Client: The target is a PucR family transcriptional regulator from Paenibacillus, possibly just one domain of it: MRRLWQRFAQEDKSGELQQTLQAYYEENGEQRRIAERLAIHRNTLRYRLQRIHEATGKDPKHFRDLYTLMTARWLSALGDKENGSSV

The starting binder is a nanobody: QVQLVESGGGLVQAGGSLRLSCAASGSTSGIYSVGWYRQAPGKQRELVAVIFSDGTTDYADSVEGRSTISSDNAKNTVYLQLSSLKPEDTAVYYCNADGRAEGTRYGVGSYWGQGTQVTVSS

Structure prediction before any mutation:
């Protein structure tokens, strides 16, 4: 997952897909609230979620996939390699 | 790469109408949606209207019933018709296109025009 995440992050140069993923997590997948928070239309949100799915092979609408993506994002924010694992 | 150029803004009296144009050029085949946003002085930019590649449209509550978004694919141009204009519609109006980012397989890109000023006098 780590190499795939690095490639995905390089592809997401504007950071918009990563911002969308973070909002999806923080709003508990409530798409109306996510679209309002991002100031985008709900169909634009669906498009971005599809692009995340295509780029990572993980569908944020399924909680295990969302957890996998968020874990990869958080680990990437701490460094390119595992920073000790706890928590 | 997508370039957007807005036109059609200007000064108009309350109750009047304007048609804004957004002409797109460059690699437009990856565009999923084109939207109009506006930003009044001291306020956040807000969505006004959006049209999707499948022809679906939607509008902000503040302009619903007074606006129409449409496209002319032969001219690569999206229009926003505003009518019954009010002083609170005074803002810079921006065209935005969302689609696949050039040079990427999965990236998304958001492209913005320079903006066109709409001023509604009372």
């Amino acid at each position: 997952m780590r190499r795939l995440w690095q490639r995905f992050a390089q592809e997401d140069k504007s950071g918009e897909l990563q911002q969308t993923l973070q909002a999806y997590y923080e709003e508990n997948g409530e798409q109306r609230r996510i679209a309002e928070r991002l100031a985008i239309h709900r169909n634009t949100l669906r498009y971005r979620l599809q692009r995340i799915h295509e780029a990572t092979g993980k569908d944020p609408k399924h909680f295990r996939d969302l957890y996998t993506l968020m874990t990869a994002r958080w680990l990437s924010a701490l460094g390119d390699k595992e920073n000790g694992s706890s928590v | 790469q997508v370039q957007l150029v807005e036109s059609g803004g200007g000064l108009v009296q309350a109750g009047g109408s304007l048609r804004l144009s957004c002409a797109a050029s460059g690699s437009t085949s990856g565009i999923y949606s084109v939207g109009w946003y506006r930003q009044a002085p001291g306020k956040q930019r807000e969505l006004v209207a959006v049209i999707f590649s499948d022809g679906t449209t939607d509008y902000a509550d503040s302009v619903e019933g007074r606006s129409t978004i449409s496209s002319d694919n032969a001219k690569n141009t999206v229009y926003l018709q505003l009518s019954s204009l009010k002083p609170e519609d005074t803002a810079v109006y921006y065209c935005n296109a969302d689609g696949r980012a050039e040079g990427t397989r999965y990236g998304v890109g958001s492209y913005w025009g320079q903006g066109t000023q709409v001023t509604v006098s009372s």

Where is the site?

Consultant: It spans the target's Glu11 to Leu17 and Ala39 to Ala55, mostly helix with some loop. The structures and binding changes all come from a computational model, and none is measured. Nanobody residues are numbered sequentially, without an antibody scheme. Each trial mutates the current lead, initially the starting nanobody.

Client: How does threonine 104 to tryptophan, in CDR3, compare with the start?

Consultant: It probably underperforms. Neither version has a reliable docking position, so contacts cannot say why the large ring does worse.

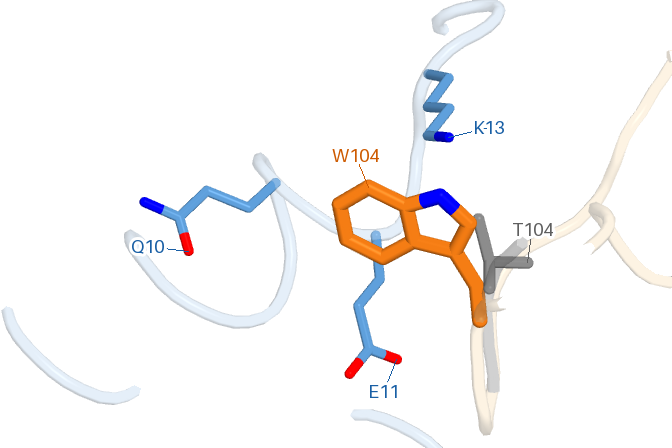
Threonine 104 to tryptophan with target Gln10, Glu11 and Lys13, showing the old side chain in gray, the new in orange and the target in blue. Throughout, dashed lines are the polar contacts of just the one model drawn; some don't hold up in repeat predictions, and the text doesn't count them.

Client: Is binding lower or higher after glycine 107 to phenylalanine, also in CDR3?

Consultant: Lower, the model predicts. The bulky ring may restrict the loop, but with the placement still uncertain, that is a guess.

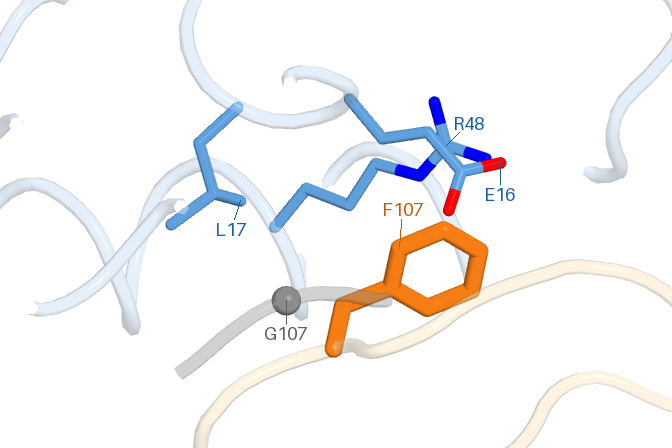
Glycine 107 to phenylalanine, with target Glu16, Leu17 and Arg48.

Client: With aspartate 98 to threonine in CDR3, does it hold on as well?

Consultant: No, it is expected to hold less well. The charge is gone, but there is still no dependable complex to interpret.

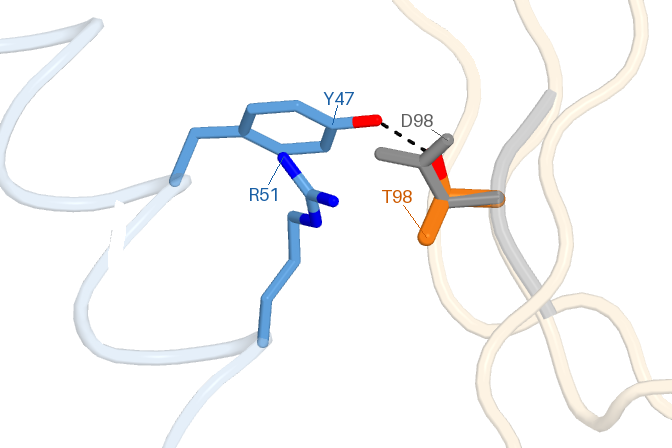
Aspartate 98 to threonine, with target Tyr47 and Arg51.

Client: True or false: glycine 109 to arginine, in CDR3, binds less tightly than the start.

Consultant: False; it is predicted to bind more tightly and becomes the current lead. The nanobody now settles into a definite position, though Arg109 only grazes the target's Ser14 and Glu16. Replacing a flexible glycine may steady the loop.

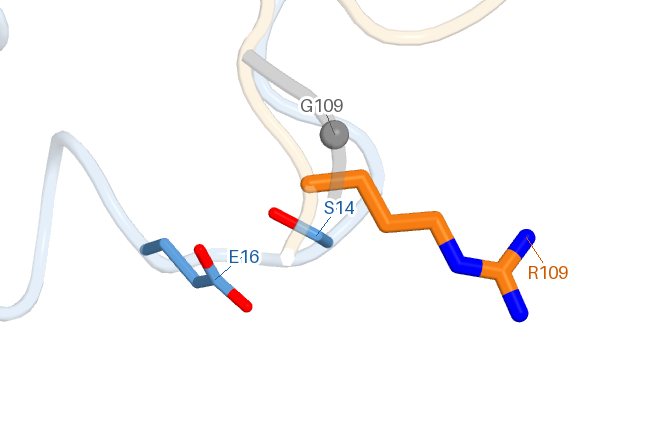
Glycine 109 to arginine, with target Ser14 and Glu16.

Client: What does arginine 109 to glutamate do to the strength of the complex?

Consultant: Nothing notable in the prediction, so Arg109 stays. Glutamate brushes the same two target residues. Since the opposite charge serves equally, attraction to Glu16 is unlikely to explain the earlier gain.

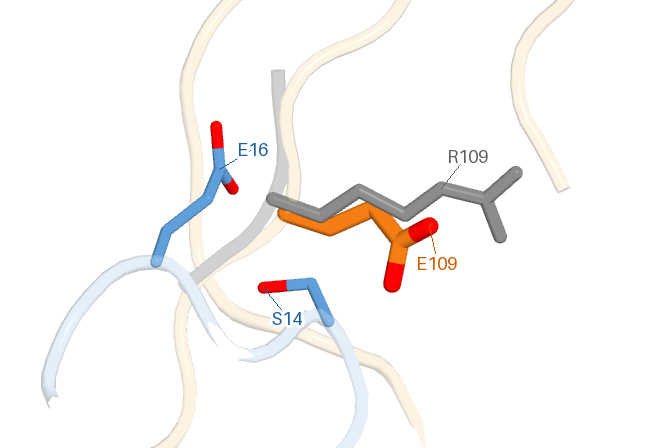
Arginine 109 to glutamate, with target Ser14 and Glu16.

Client: How does aspartate 98 to glutamine compare with the current lead?

Consultant: It probably outperforms it, and is carried forward. Aspartate hardly reaches the target's Thr44, whereas glutamine rests against it and hydrogen bonds to the target's Arg48. The longer, neutral side chain seems to suit both neighbours.

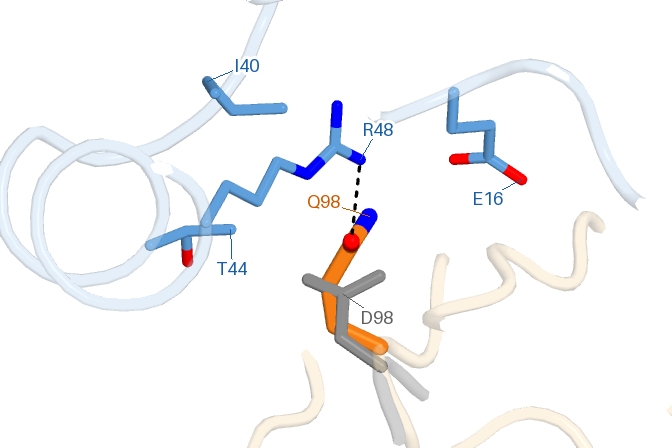
Aspartate 98 to glutamine, with target Glu16, Ile40, Thr44 and Arg48.

Client: Does tyrosine 32 to isoleucine, in CDR1, lower or raise binding?

Consultant: It lowers predicted binding. Both side chains lie against the target's Tyr47, but a flat aromatic ring may fit there better than a branched hydrocarbon.

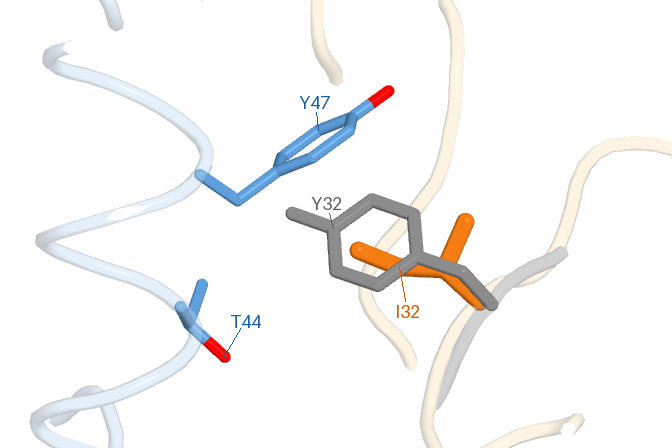
Tyrosine 32 to isoleucine, with target Thr44 and Tyr47.

Client: Does the grip hold after tyrosine 106 to aspartate, in CDR3?

Consultant: No, the modelled grip is far weaker. Tyr106 nestles against the target's Glu11, Glu54 and Ala55, with a backbone hydrogen bond to Glu11. With aspartate, the complex has no trustworthy arrangement. Losing the ring and putting an acid near two glutamates could both contribute.

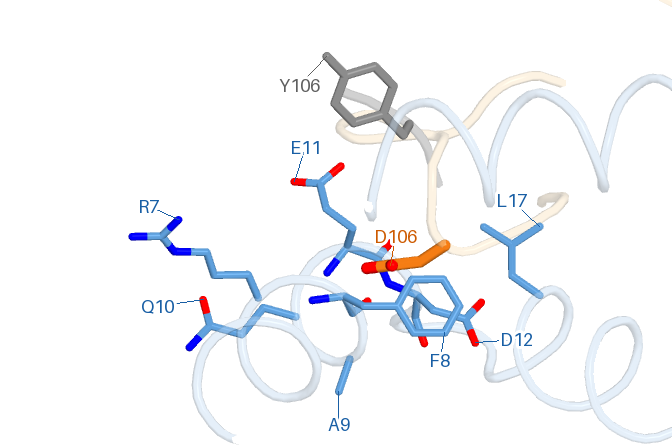
Tyrosine 106 to aspartate, with target residues Arg7 through Asp12 and Leu17.

Client: True or false: tyrosine 106 to phenylalanine binds less tightly than the current lead.

Consultant: True, far less tightly by prediction, and the docking again becomes uncertain. Only the hydroxyl is removed, so charge repulsion cannot explain both results. That group appears important, although the contacts don't show why: the hydrogen bond to the target's Glu11 involves backbone.

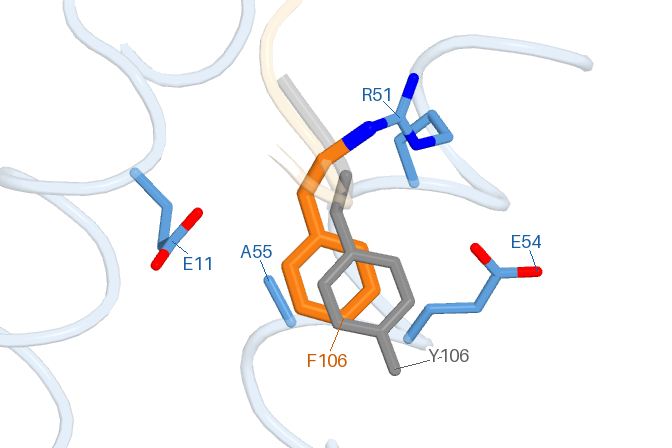
Tyrosine 106 to phenylalanine, with target Glu11, Arg51, Glu54 and Ala55.

Client: What does serine 33 to glutamate, in CDR1, do to the complex?

Consultant: It strengthens it in the model, giving a new current lead. Serine only skims the target's Thr44, while the longer glutamate hydrogen bonds to it. That seems to outweigh the loss of packing between the nanobody's Leu47 and the target's His41.

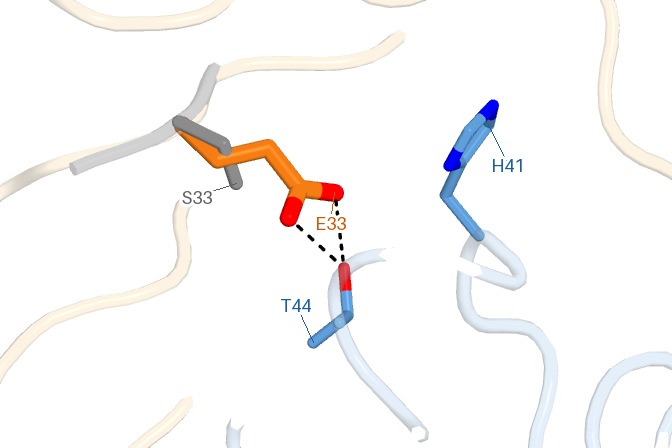
Serine 33 to glutamate, with target His41 and Thr44.

Client: How does arginine 105 to lysine, in CDR3, measure up?

Consultant: It probably matches the current lead, which keeps arginine. Both residues make backbone hydrogen bonds with the target's Glu11 and Arg51. The nanobody's Arg100 also comes close to the like-charged Arg51, at no evident net cost.

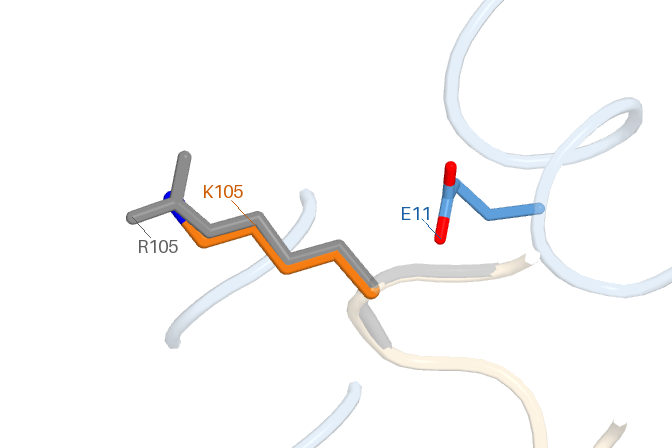
Arginine 105 to lysine, with target Glu11.

Client: Is binding lower or higher with glutamine 98 to glutamate?

Consultant: Lower, as computed. Glutamate forms a salt bridge with the target's Arg48 but gives up packing on Thr44. Elsewhere, the nanobody's Glu33 and Leu47 gain packing, while its Tyr37, Thr104 and Ser110 lose contacts with the target's His41, Lys13 and Glu16, respectively. The salt bridge apparently doesn't repay that rearrangement.

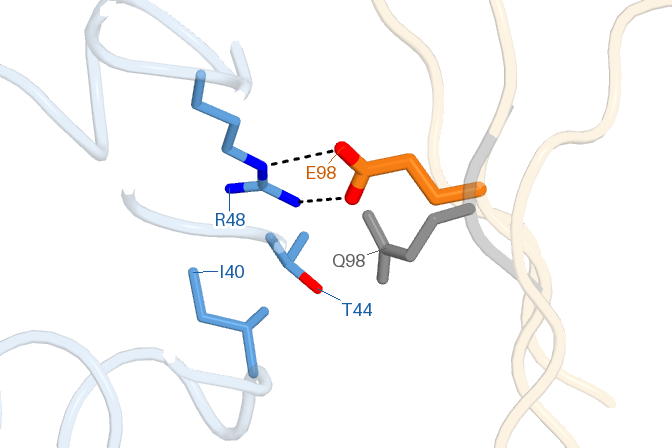
Glutamine 98 to glutamate, with target Ile40, Thr44 and Arg48.

Client: Does the glycine 107 to alanine variant hold on as well?

Consultant: No, it is predicted to hold far less well. Glycine lightly touches the target's Glu11 and Leu17, and alanine adds only a graze of Asp12. Meanwhile, the nanobody's Arg105 and Tyr106 lose their backbone hydrogen bonds to Glu11, and its Thr104 comes off the target's Lys13. The loop may need a bend or close fit that only glycine allows, which would also fit the phenylalanine result.

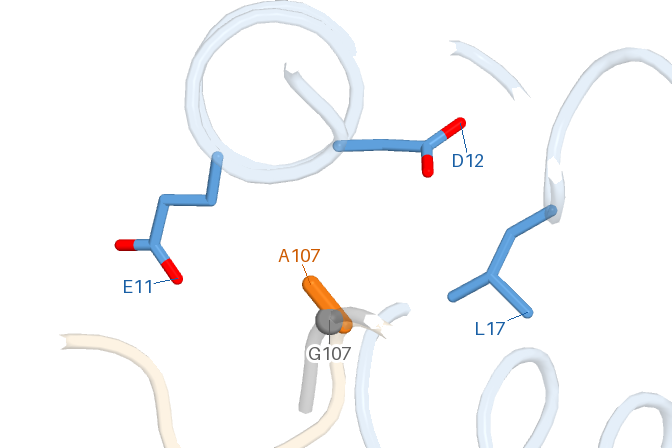
Glycine 107 to alanine, with target Glu11, Asp12 and Leu17.

Client: True or false: tyrosine 32 to valine loosens binding.

Consultant: True, according to the model. Tyrosine leans on the target's Tyr47, but valine keeps no consistent contact with the target, presumably because it is too short.

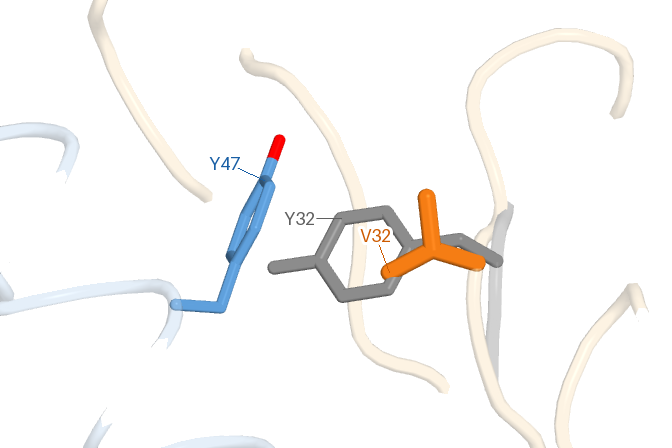
Tyrosine 32 to valine, with target Tyr47.

Client: What does glutamine 98 to histidine do to binding strength?

Consultant: Nothing notable is predicted, and Gln98 stays. Histidine keeps the packing on the target's Thr44 without the hydrogen bond to Arg48, while the nanobody's Tyr37 gains one to the backbone of the target's Ile40. Packing on Thr44, which both acids lack, may matter more than engaging Arg48.

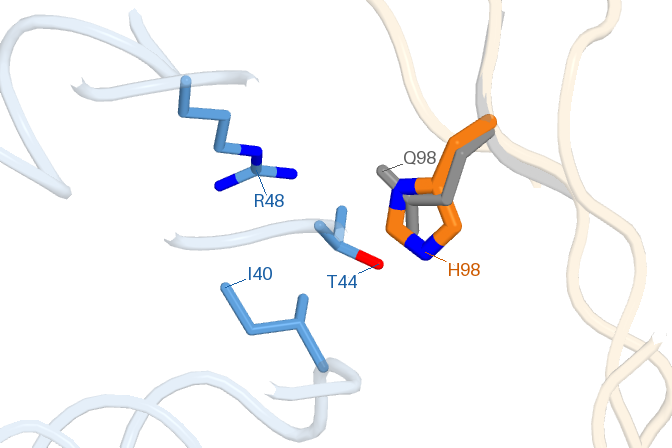
Glutamine 98 to histidine, with target Ile40, Thr44 and Arg48.

Client: How does tyrosine 32 to arginine compare with the current lead?

Consultant: It probably underperforms, although arginine still lies against the target's Tyr47. The nanobody's Glu33 and Leu47 gain packing, but its Tyr37, Gln98 and Arg105 lose contacts with the target's His41, Thr44 and Arg51, respectively. Together with isoleucine and valine, this suggests that reaching Tyr47 is not enough and the ring's shape counts.

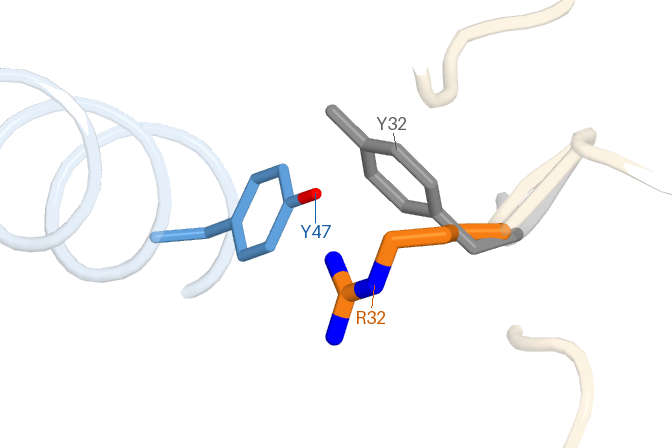
Tyrosine 32 to arginine, with target Tyr47.

Client: Is binding lower or higher after phenylalanine 52 to leucine, in CDR2?

Consultant: Neither; predicted binding is essentially the same, and Phe52 stays. Phenylalanine covers the target's His41 and Asn43, leucine only Asn43. The nanobody's Glu33 adds hydrogen bonds to Asn43 and the Thr44 backbone, and its Val108 meets the target's Arg51. Its Arg105 loses the bond to Arg51, and its Trp112 leaves the target's Ala39. These shifts seem to cancel.

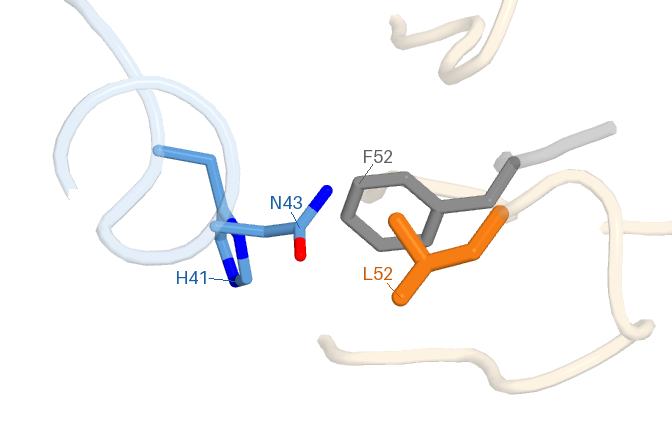
Phenylalanine 52 to leucine, with target His41 and Asn43.

Client: With arginine 105 to asparagine, does it hold on as well?

Consultant: Yes, just as well in the model, so the current lead stands. The backbone hydrogen bonds with the target's Glu11 and Arg51 persist, suggesting that this position needs neither length nor positive charge.

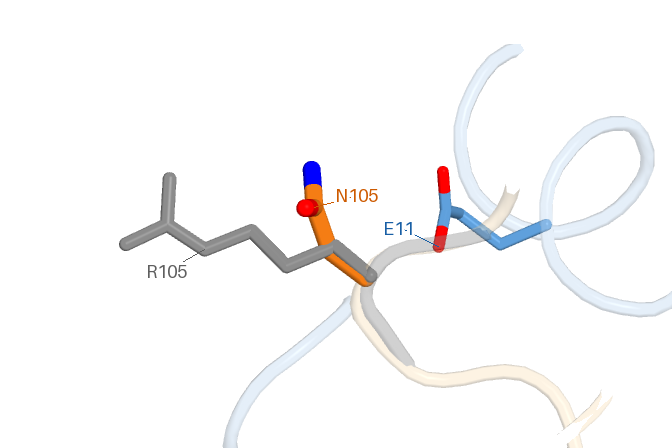
Arginine 105 to asparagine, with target Glu11.

Client: Which design is best overall?

Consultant: The one combining glycine 109 to arginine, aspartate 98 to glutamine and serine 33 to glutamate. It is predicted to bind far better than the start, with a confidently modelled interface: QVQLVESGGGLVQAGGSLRLSCAASGSTSGIYEVGWYRQAPGKQRELVAVIFSDGTTDYADSVEGRSTISSDNAKNTVYLQLSSLKPEDTAVYYCNAQGRAEGTRYGVRSYWGQGTQVTVSS

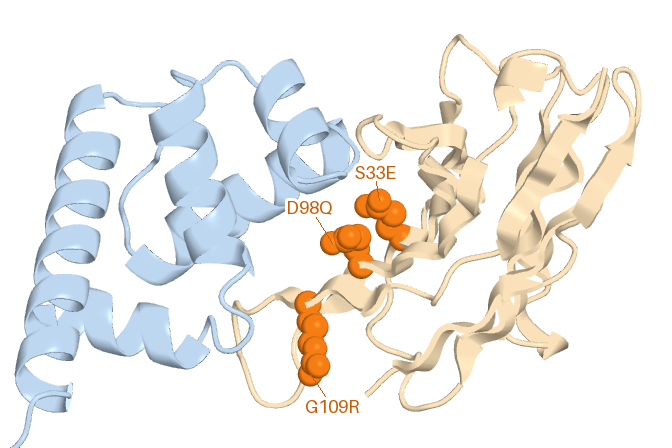
The final complex, with the target pale blue, the nanobody pale orange and side chains that differ from the start as orange spheres.

Client: So what does this target want from a binder?

Consultant: The predictions favor a CDR3 that keeps its shape. The nanobody's Tyr106, hydroxyl included, sits against the target's Glu11, Glu54 and Ala55, with Gly107 next in the loop. Binder positions 105, 106, 108 and 110 make backbone hydrogen bonds along the target's Glu11, Ser14, Glu16 and Arg51. Position 105 accepts several polar side chains, and 109 takes arginine or glutamate in preference to glycine.

Around the target's Thr44 and Tyr47, they favor glutamine or histidine at binder position 98, glutamate at 33 and tyrosine at 32. Phenylalanine or leucine at 52 covers the target's Asn43. The nanobody's Tyr37, Val50, Asp58 and Trp112 meet the target's Ala39 to Arg42, with a salt bridge from Asp58 to Arg42, though no trial tests those positions.

They disfavor replacing the binder's Tyr106, adding a side chain at 107, putting a nonaromatic residue at 32, or placing an acid at 98, even one that pairs with the target's Arg48.